Editing a nanobody against holo-[acyl-carrier-protein] synthase

The target is holo-[acyl-carrier-protein] synthase from Abyssicoccus albus, an enzyme that activates acyl carrier protein by attaching a phosphopantetheine arm.

Target sequence: MIVGVGTDITTVSRFERIIEKNARFAAKILTPSELSVYNDKKGMNQLQYLAGRFAVKEAVAKAFGTGIGELNFQHIECLNNELGAPIVNVINNRIDSRYHNLMIHASISHNEDQVVAFVVIEEECVE

The binder is a nanobody of 113 residues, starting from this sequence: QVQLQESGGGLVQAGGSLRLSCAASGNRVSRNEMGWYRQAPGKEREFVAAIFRDGSTTYADSVKGRFTISRDNAKNTVYLQMNSLKPEDTAVYYCASLNNGYWGQGTQVTVSS

This is the structural model for those sequences.
């Protein structure tokens, strides 16, 4: 059963200006594993990665109905498999128990200047 | 209901090895994204390794070349082989079903110098 849906769209160039003003911004958004990937990228690819991770984490928070305040950026981790599919995990199990035992599906798409993230949260219906 | 049970933790000297096991019930490890996280005292829980449905793996930089994640679909079990252990690897290790938010209770790994 679907229990939440979230989407977020953001402009990639926004992050260039943000990073120029605050060098620690990426480290606030990205988990250590995500930050390692980010630091290995250059130019537009780096900004697109940051924007994508920001967008998917916003979409996750919207899908849970909490917004980002209660669910910290560092508590959401988005990894990629070999095919590049996003695999999202909520990694702080000391937050509200409703974040546990739910299936999170995510899709991220971008062009040069925009990123969209779409998230569906399912509750297991079959025993 | 999905349940994940870790085992294989313990005390080991630096340079040694341990193999952690995560026995799953209520899901198929072959059809889920599975992973290991760890939490040291006073630190946030951090990613260690994952094995995805497509068979691909990924590792945190701090463990690459030393740790290997694998799975045995017949036993519905995920493993973490930890070699060349360092005191910095001391933590509670958690098995996770990624995307699903299922976590085990954790197993303690202590690496003495």
């Amino acid at each position: 059963m679907i229990v939440g849906v979230g989407t977020d769209i953001t402009t990639v160039s926004r992050f260039e200006r943000i990073i120029e003003k605050n060098a620690r911004f990426a480290a606030k958004i990205l988990t250590p594993s995500e930050l390692s990937v980010y630091n290995d990228k250059k130019g537009m690819n780096q900004l697109q990665y940051l924007a994508g991770r920001f967008a998917v984490k916003e979409a996750v928070a919207k899908a849970f109905g909490t917004g980002i305040g209660e669910l910290n950026f560092q508590h959401i981790e988005c990894l990629n498999n070999e095919l590049g599919a996003p695999i999202v995990n909520v990694i702080n199990n000391r937050i509200d128990s409703r974040y546990h035992n739910l299936m999170i599906h995510a899709s991220i798409s971008h062009n040069e200047d925009q990123v969209v993230a779409f998230v569906v949260i399912e509750e297991e219906c079959v025993e | 209901q999905v349940q994940l049970q870790e085992s294989g933790g313990g005390l080991v000297q630096a340079g040694g090895s341990l193999r952690l096991s995560c026995a799953a019930s209520g899901n198929r490890v072959s059809r889920n994204e599975m992973g290991w996280y760890r939490q040291a005292p006073g630190k946030e829980r951090e990613f260690v390794a994952a094995i995805f449905r497509d068979g691909s793996t990924t590792y945190a930089d701090s463990v690459k070349g030393r740790f290997t994640i694998s799975r045995d679909n017949a036993k519905n079990t995920v493993y973490l082989q930890m070699n060349s252990l360092k005191p910095e690897d001391t933590a509670v290790y958690y098995c996770a079903s990624l995307n699903n938010g299922y976590w085990g209770q954790g197993t303690q790994v202590t690496v003495s110098s």

The site on the target runs across strands carrying Glu77, Leu79 to Asn81, Ile87 to Val90, Met103 and Ile104. Loops add residues such as Glu82, Leu83, Ile91 and Asn101, and a helix supplies Ser33 and Ser36. Numbering is sequential along each chain and follows no antibody scheme.

None of these binders has been made or tested, so all structures and outcomes are computed predictions. Each round edits the working design, meaning the best one so far, and is judged against it.

Which direction does predicted binding move with Leu98Pro? Sharply downward. In the starting design, Leu98 of the binder's CDR3 loop rests against target Ile87 and Asn89. With proline there, the binder cannot be placed on the target with confidence, so there are no new contacts to read. Proline both shortens the nonpolar side chain and restricts the backbone, and either could matter. The edit is dropped.

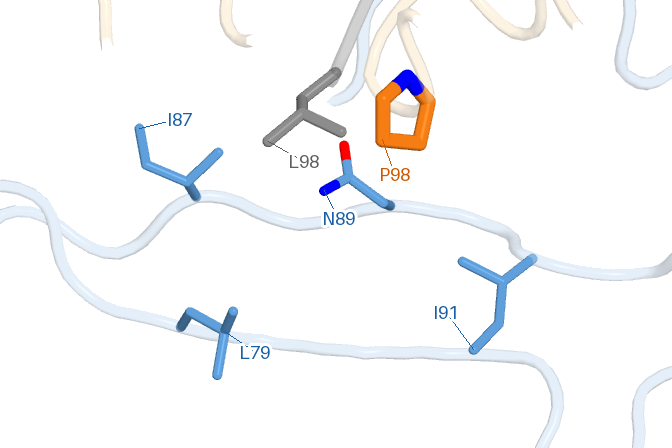
Leu98Pro is shown with the old side chain in gray, the new one in orange, and target Leu79, Ile87, Asn89 and Ile91 in blue. Throughout, dashed lines are the polar contacts of just the one model drawn; some don't hold up in repeat predictions, and the text doesn't count them.

What is the predicted consequence of Leu98Ser for target engagement? Much weaker engagement. Serine leaves the backbone freer than proline does, yet again no reliable binding position emerges. Its small polar side chain is probably a poor substitute for leucine against the hydrocarbon surface of target Ile87. Leucine stays.

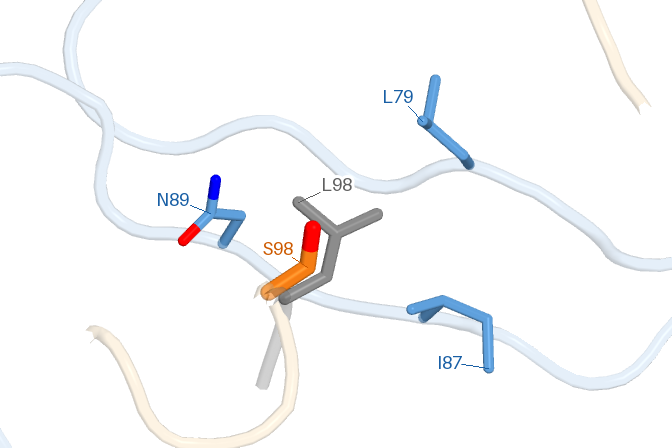
Leu98Ser is overlaid on the earlier design's pose, beside target Leu79, Ile87 and Asn89.

Is Asp54Phe good news, bad news or neither for modelled binding? Very bad news. Binder Asp54, in CDR2, lies against target Asn81 and close to the like charge of target Glu82. Removing that repulsion might seem helpful, but the phenylalanine variant has no dependable fit. A rigid, nonpolar ring may be hard to accommodate beside these polar residues, and aspartate is retained.

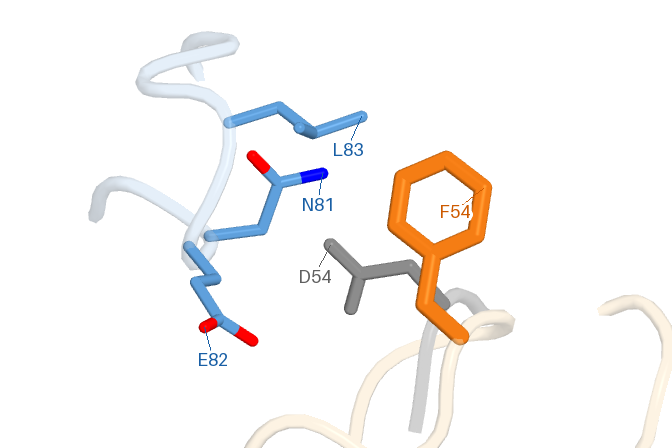
Asp54Phe is overlaid on the earlier design's pose, near target Asn81, Glu82 and Leu83.

Say Asp54Tyr goes into the binder: is the prediction a gain, a loss or no real change? A large loss. Tyrosine adds a hydroxyl that could form hydrogen bonds, but no trustworthy arrangement replaces the aspartate's contact with target Asn81. Since both aromatic residues fare badly, the ring's bulk or shape is the likelier problem. The starting sequence remains the working design.

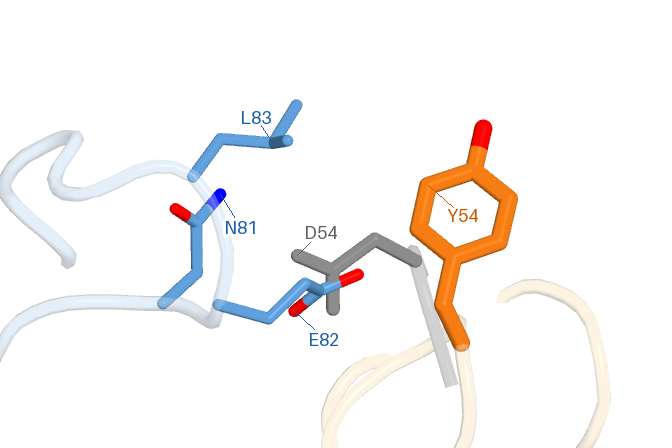
Asp54Tyr is shown with target Asn81, Glu82 and Leu83.

What is the computed verdict on Phe52Ile: tighter, looser or the same binding? Far looser. The ring of binder Phe52, in CDR2, spreads over target Leu79, Asn80, Asn81 and Ile87. Isoleucine is also hydrophobic, but it leaves the binder's placement uncertain. This patch seems to need a broad, flat surface that a short, branched side chain cannot offer. The edit is set aside.

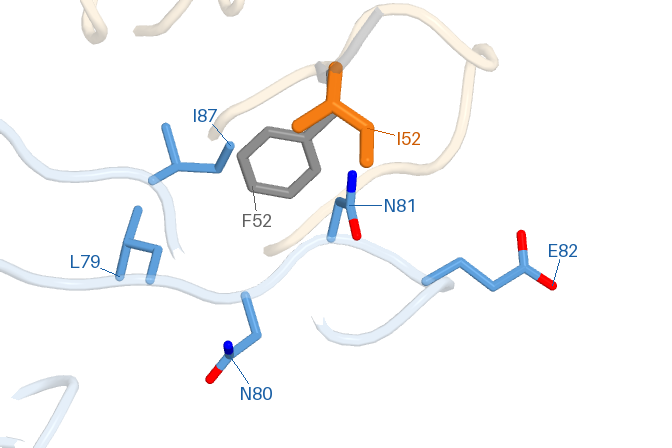
Phe52Ile is overlaid on the earlier design's pose, with target Leu79, Asn80, Asn81, Glu82 and Ile87.

Does Ser56Gly raise, lower or preserve predicted binding? It raises it. Binder Ser56, in CDR2, leans on target Glu82 and hydrogen bonds to its backbone, whereas glycine only grazes that residue. Nearby, binder Asp54 gains hydrogen bonds to target Asn81 and the backbone of target Leu83. Farther off, binder Phe47 loses contact with target Glu77, and binder Gly101 loses its backbone bond with target Asn101.

Glycine allows backbone angles that other residues resist, so it may let CDR2 settle more comfortably against the target's loop. Ser56Gly is carried into the working design.

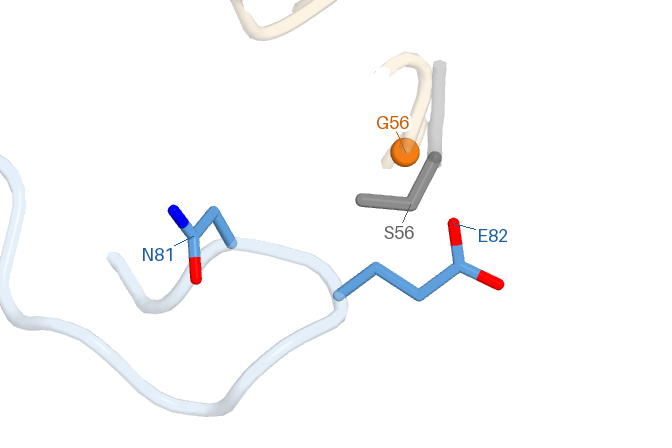
Ser56Gly is shown with target Asn81 and Glu82.

With Gly56 now in the binder, which way does predicted binding move with Leu98Ser? Steeply downward. As before, giving up leucine's packing against target Ile87 and Asn89 leaves no convincing bound structure. The benefit in CDR2 apparently cannot make up for this change in CDR3, so leucine stays.

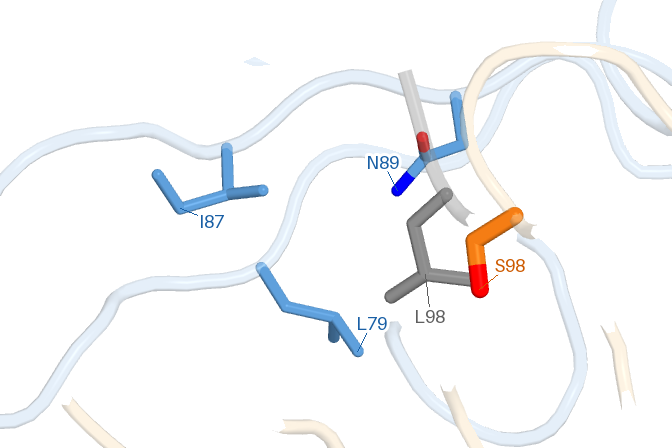
Leu98Ser is shown with target Leu79, Ile87 and Asn89.

What should Leu98Glu do to target engagement? It is predicted to weaken it greatly. Glutamate has the length that serine lacks, but the variant still finds no reliable seat on the target. Putting a carboxylate where leucine meets target Ile87 and Asn89 would probably strip water from the charge without supplying a positive partner. The working design is unchanged.

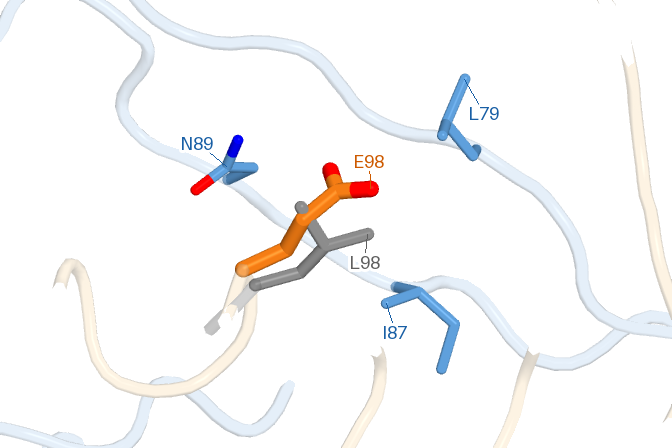
Leu98Glu is overlaid on the earlier design's pose, next to target Leu79, Ile87 and Asn89.

Is Leu98Ala good news, bad news or neither for expected binding? Very bad news. Alanine introduces no charge or polar group, so it mainly shows the effect of trimming the side chain. The complex becomes uncertain, which suggests that being nonpolar is not enough and that the residue must also reach target Ile87 and Asn89. The edit is discarded.

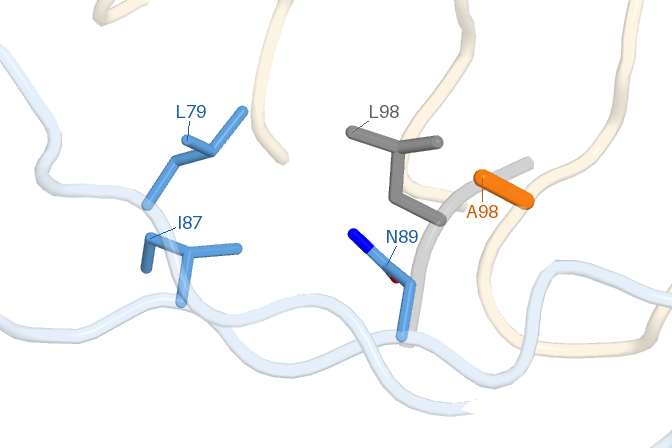
Leu98Ala is shown beside target Leu79, Ile87 and Asn89.

Suppose the binder carries Leu98Trp: gain, loss or no real change in modelled binding? A large loss. This time there are contacts to inspect. Tryptophan keeps leucine's packing on target Ile87 and Asn89 and extends to target Leu79 and Val88. Binder Tyr102 also gains contact with target His100 and a hydrogen bond to the backbone of target Asn101, while binder Asp54 is no longer close to the charge of target Glu82.

However, binder Phe52 comes off target Leu79, and binder Asn99 loses its backbone pairing with target Val88. The large ring may win its contacts by displacing more useful ones. Leucine is kept.

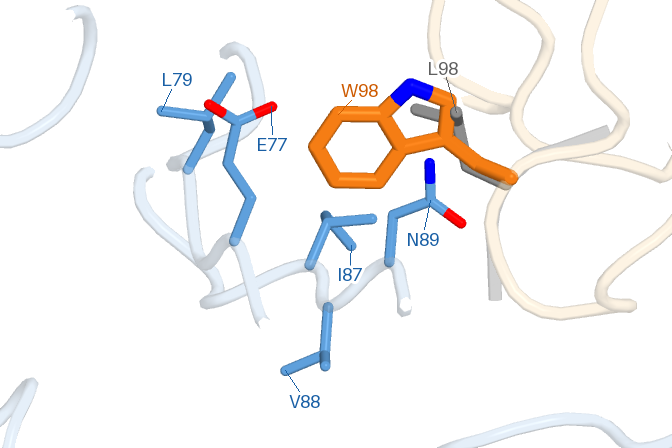
Leu98Trp is shown among target Glu77, Leu79, Ile87, Val88 and Asn89.

What is the verdict on Glu33Tyr: tighter, looser or the same? Much looser, by prediction. Binder Glu33, in CDR1, rests on target Ile87. An aromatic ring might look like a natural partner for isoleucine, but the tyrosine variant cannot be positioned with confidence. Binder Phe52, Leu98 and Asn99 already gather around that same target residue, so there may be little room. Glutamate stays.

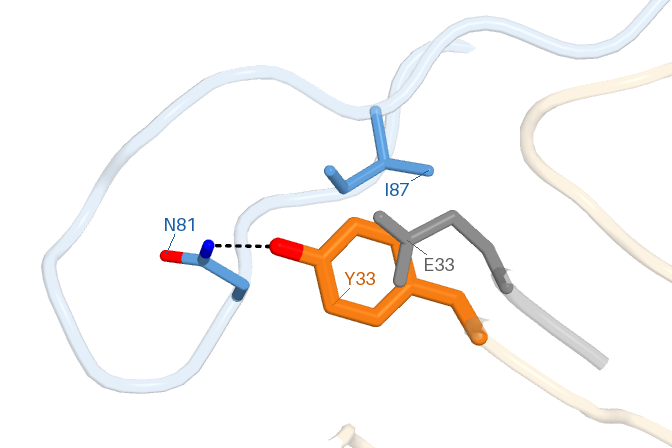
Glu33Tyr is shown with target Asn81 and Ile87.

Does Leu98Thr raise, lower or preserve computed binding? It lowers it greatly. Threonine is shorter than leucine, carries a hydroxyl and branches next to the backbone. No dependable complex emerges, plausibly because it cannot reproduce leucine's fit against target Ile87 and Asn89. The working design still differs from the start only by Ser56Gly.

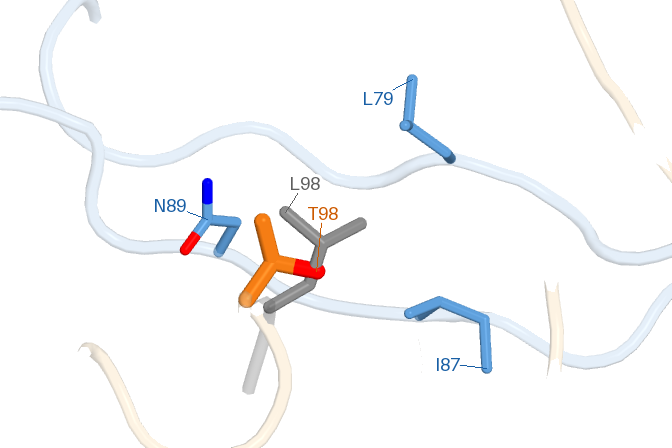
Leu98Thr is overlaid on the earlier design's pose, with target Leu79, Ile87 and Asn89.

In which direction does Glu33Trp move predicted binding? Far downward. The glutamate's contact with target Ile87 gives way to an uncertain placement of the whole binder. This agrees with the tyrosine result and with crowding as an explanation, although neither edit separates the added bulk from the lost carboxylate. The edit is not kept.

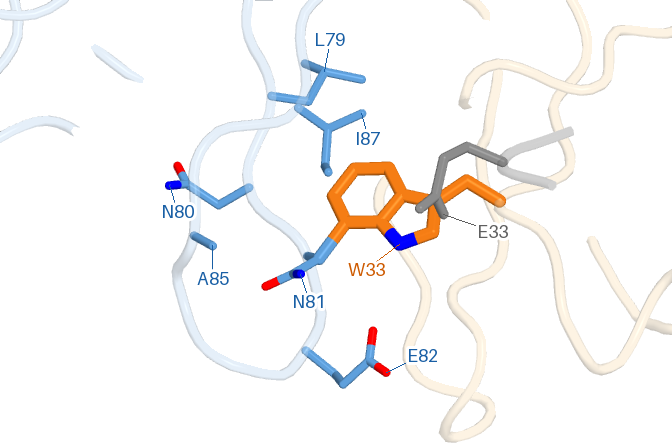
Glu33Trp is shown with target Leu79, Asn80, Asn81, Glu82, Ala85 and Ile87.

What consequence is predicted for target engagement with Phe52Trp? Stronger engagement. Tryptophan covers the same target residues as phenylalanine: Leu79, Asn80, Asn81 and Ile87. Elsewhere, binder Leu98 loses its contact with target Ile87, so the contacts alone do not explain the gain. A broader ring may cover the patch more fully, which would also fit the poor result with isoleucine. Phe52Trp joins Ser56Gly in the working design.

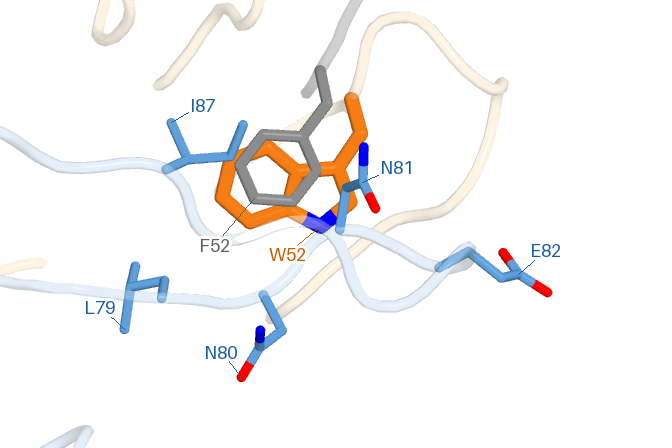
Phe52Trp is shown against target Leu79, Asn80, Asn81, Glu82 and Ile87.

Is Thr58Glu good news, bad news or neither for predicted binding? Very bad news. Binder Thr58, in CDR2, only brushes target Asn80, and glutamate makes no lasting contact. The effects appear elsewhere. Binder Asp54 loses its packing on target Asn81 and its hydrogen bonds to the backbone of target Glu82 and Leu83. Binder Leu98 regains target Ile87 and binder Asn99 bonds to the backbone of target Val88, but these gains apparently fall short. The added charge or length may disturb how CDR2 sits. Threonine stays.

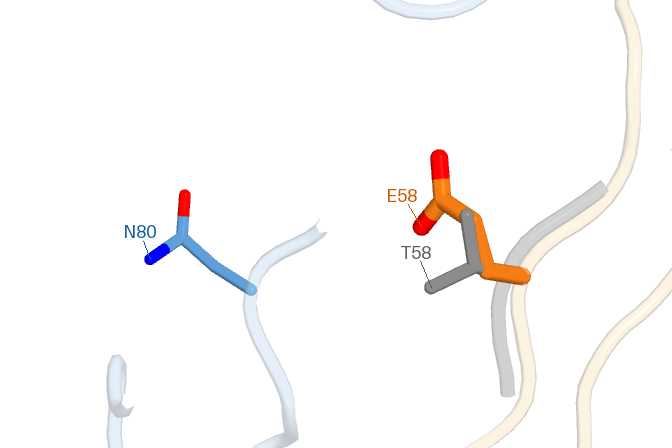
Thr58Glu is shown with target Asn80.

Say Asp54Glu is built into the binder: gain, loss or no real change in computed binding? A gain. In the working design, binder Asp54 touches target Asn81, Glu82 and Leu83 and hydrogen bonds to the backbone of Glu82 and Leu83. Glutamate packs against target Glu82 alone and bonds to it through its own backbone, with the like charges still close.

Meanwhile, binder Glu33 gains a hydrogen bond to target Asn81, and target Asn89 trades its bond with binder Tyr37 for one with the backbone of binder Asn99. The longer, flexible side chain may allow a small adjustment that suits the wider interface. Asp54Glu is carried forward.

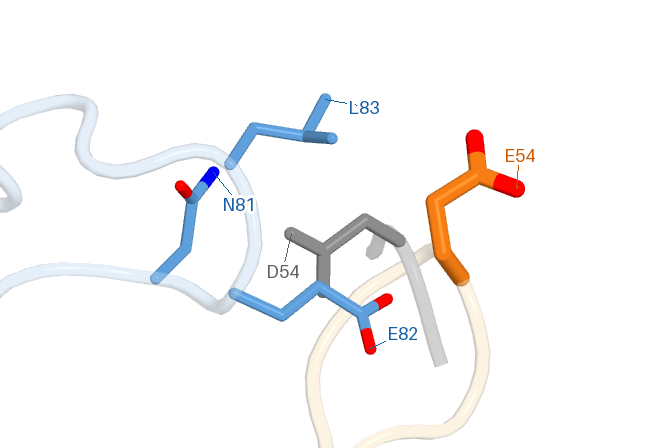
Asp54Glu is shown beside target Asn81, Glu82 and Leu83.

What is the modelled verdict on Glu54Arg: tighter, looser or the same binding? About the same. Arginine keeps the backbone hydrogen bond and the packing with target Glu82, adds contact with target Leu83 and removes the pairing of like charges. That this brings no clear benefit suggests that charge matters little here. Glutamate and arginine are both long and flexible, unlike the rings tried earlier. The working design keeps Glu54.

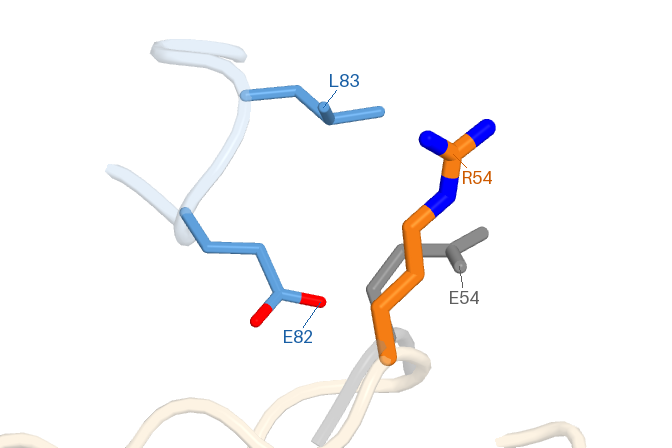
Glu54Arg is shown with target Glu82 and Leu83.

Does Arg53Glu raise, lower or preserve expected binding? It lowers it greatly. Neither residue at this CDR2 position holds a steady contact with the target, yet the binder shifts. Binder Phe47 leaves target Ser33, and the backbone of binder Asn99 loses its bond to target Asn89. Direct contacts do not explain the shift. Another negative charge beside binder Glu54 may alter the loop or its approach to a site with acidic residues of its own. Arginine stays.

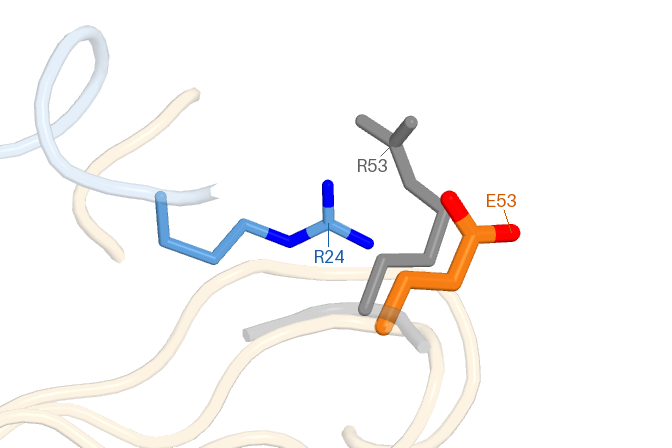
Arg53Glu is shown with target Arg24, with the old binder overlaid on the new pose.

The best design overall is Phe52Trp/Asp54Glu/Ser56Gly, which is predicted to bind far better than the start and has a confidently modelled interface.

Final sequence: QVQLQESGGGLVQAGGSLRLSCAASGNRVSRNEMGWYRQAPGKEREFVAAIWREGGTTYADSVKGRFTISRDNAKNTVYLQMNSLKPEDTAVYYCASLNNGYWGQGTQVTVSS

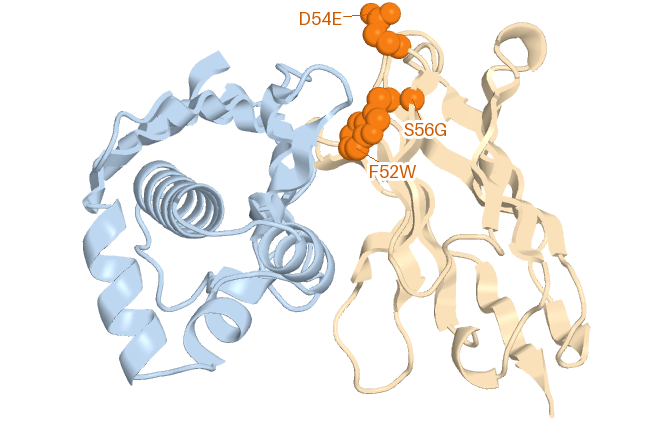
The whole final complex is shown with the target in pale blue, the binder in pale orange and the side chains that differ from the start as orange spheres.

For this target, the predictions favor a broad aromatic ring at binder position 52, with tryptophan the best tried, covering target Leu79 to Glu82 and Ile87. They favor a long, flexible residue of either charge at binder position 54 and glycine at 56. In the final model, the backbone of binder residues 54 to 56 hydrogen bonds to target Glu82.

They also favor keeping binder Glu33, which meets target Asn81 and Ile87, along with binder Arg53, Thr58 and Leu98. That leucine is not among the final model's main contacts, but every replacement, each tried before Phe52Trp, does far worse.

The rest of the predicted interface comes from positions that no round edits, so their preferences are unknown. In CDR3, binder Asn99 and Gly101 pair backbones with target Ile104 and Asn101, and binder Tyr102 bonds to target Glu124. The binder's framework adds aromatic packing from Tyr37 and Trp103 on target Ile91, and from Phe47 on target Ser33 and Leu79, plus hydrogen bonds to target Ser36, Glu77 and Asn93.

The predictions argue against aromatic rings at binder positions 33 and 54, a smaller branched residue at 52, and glutamate at 53 or 58, even though those last side chains make little or no contact with the target.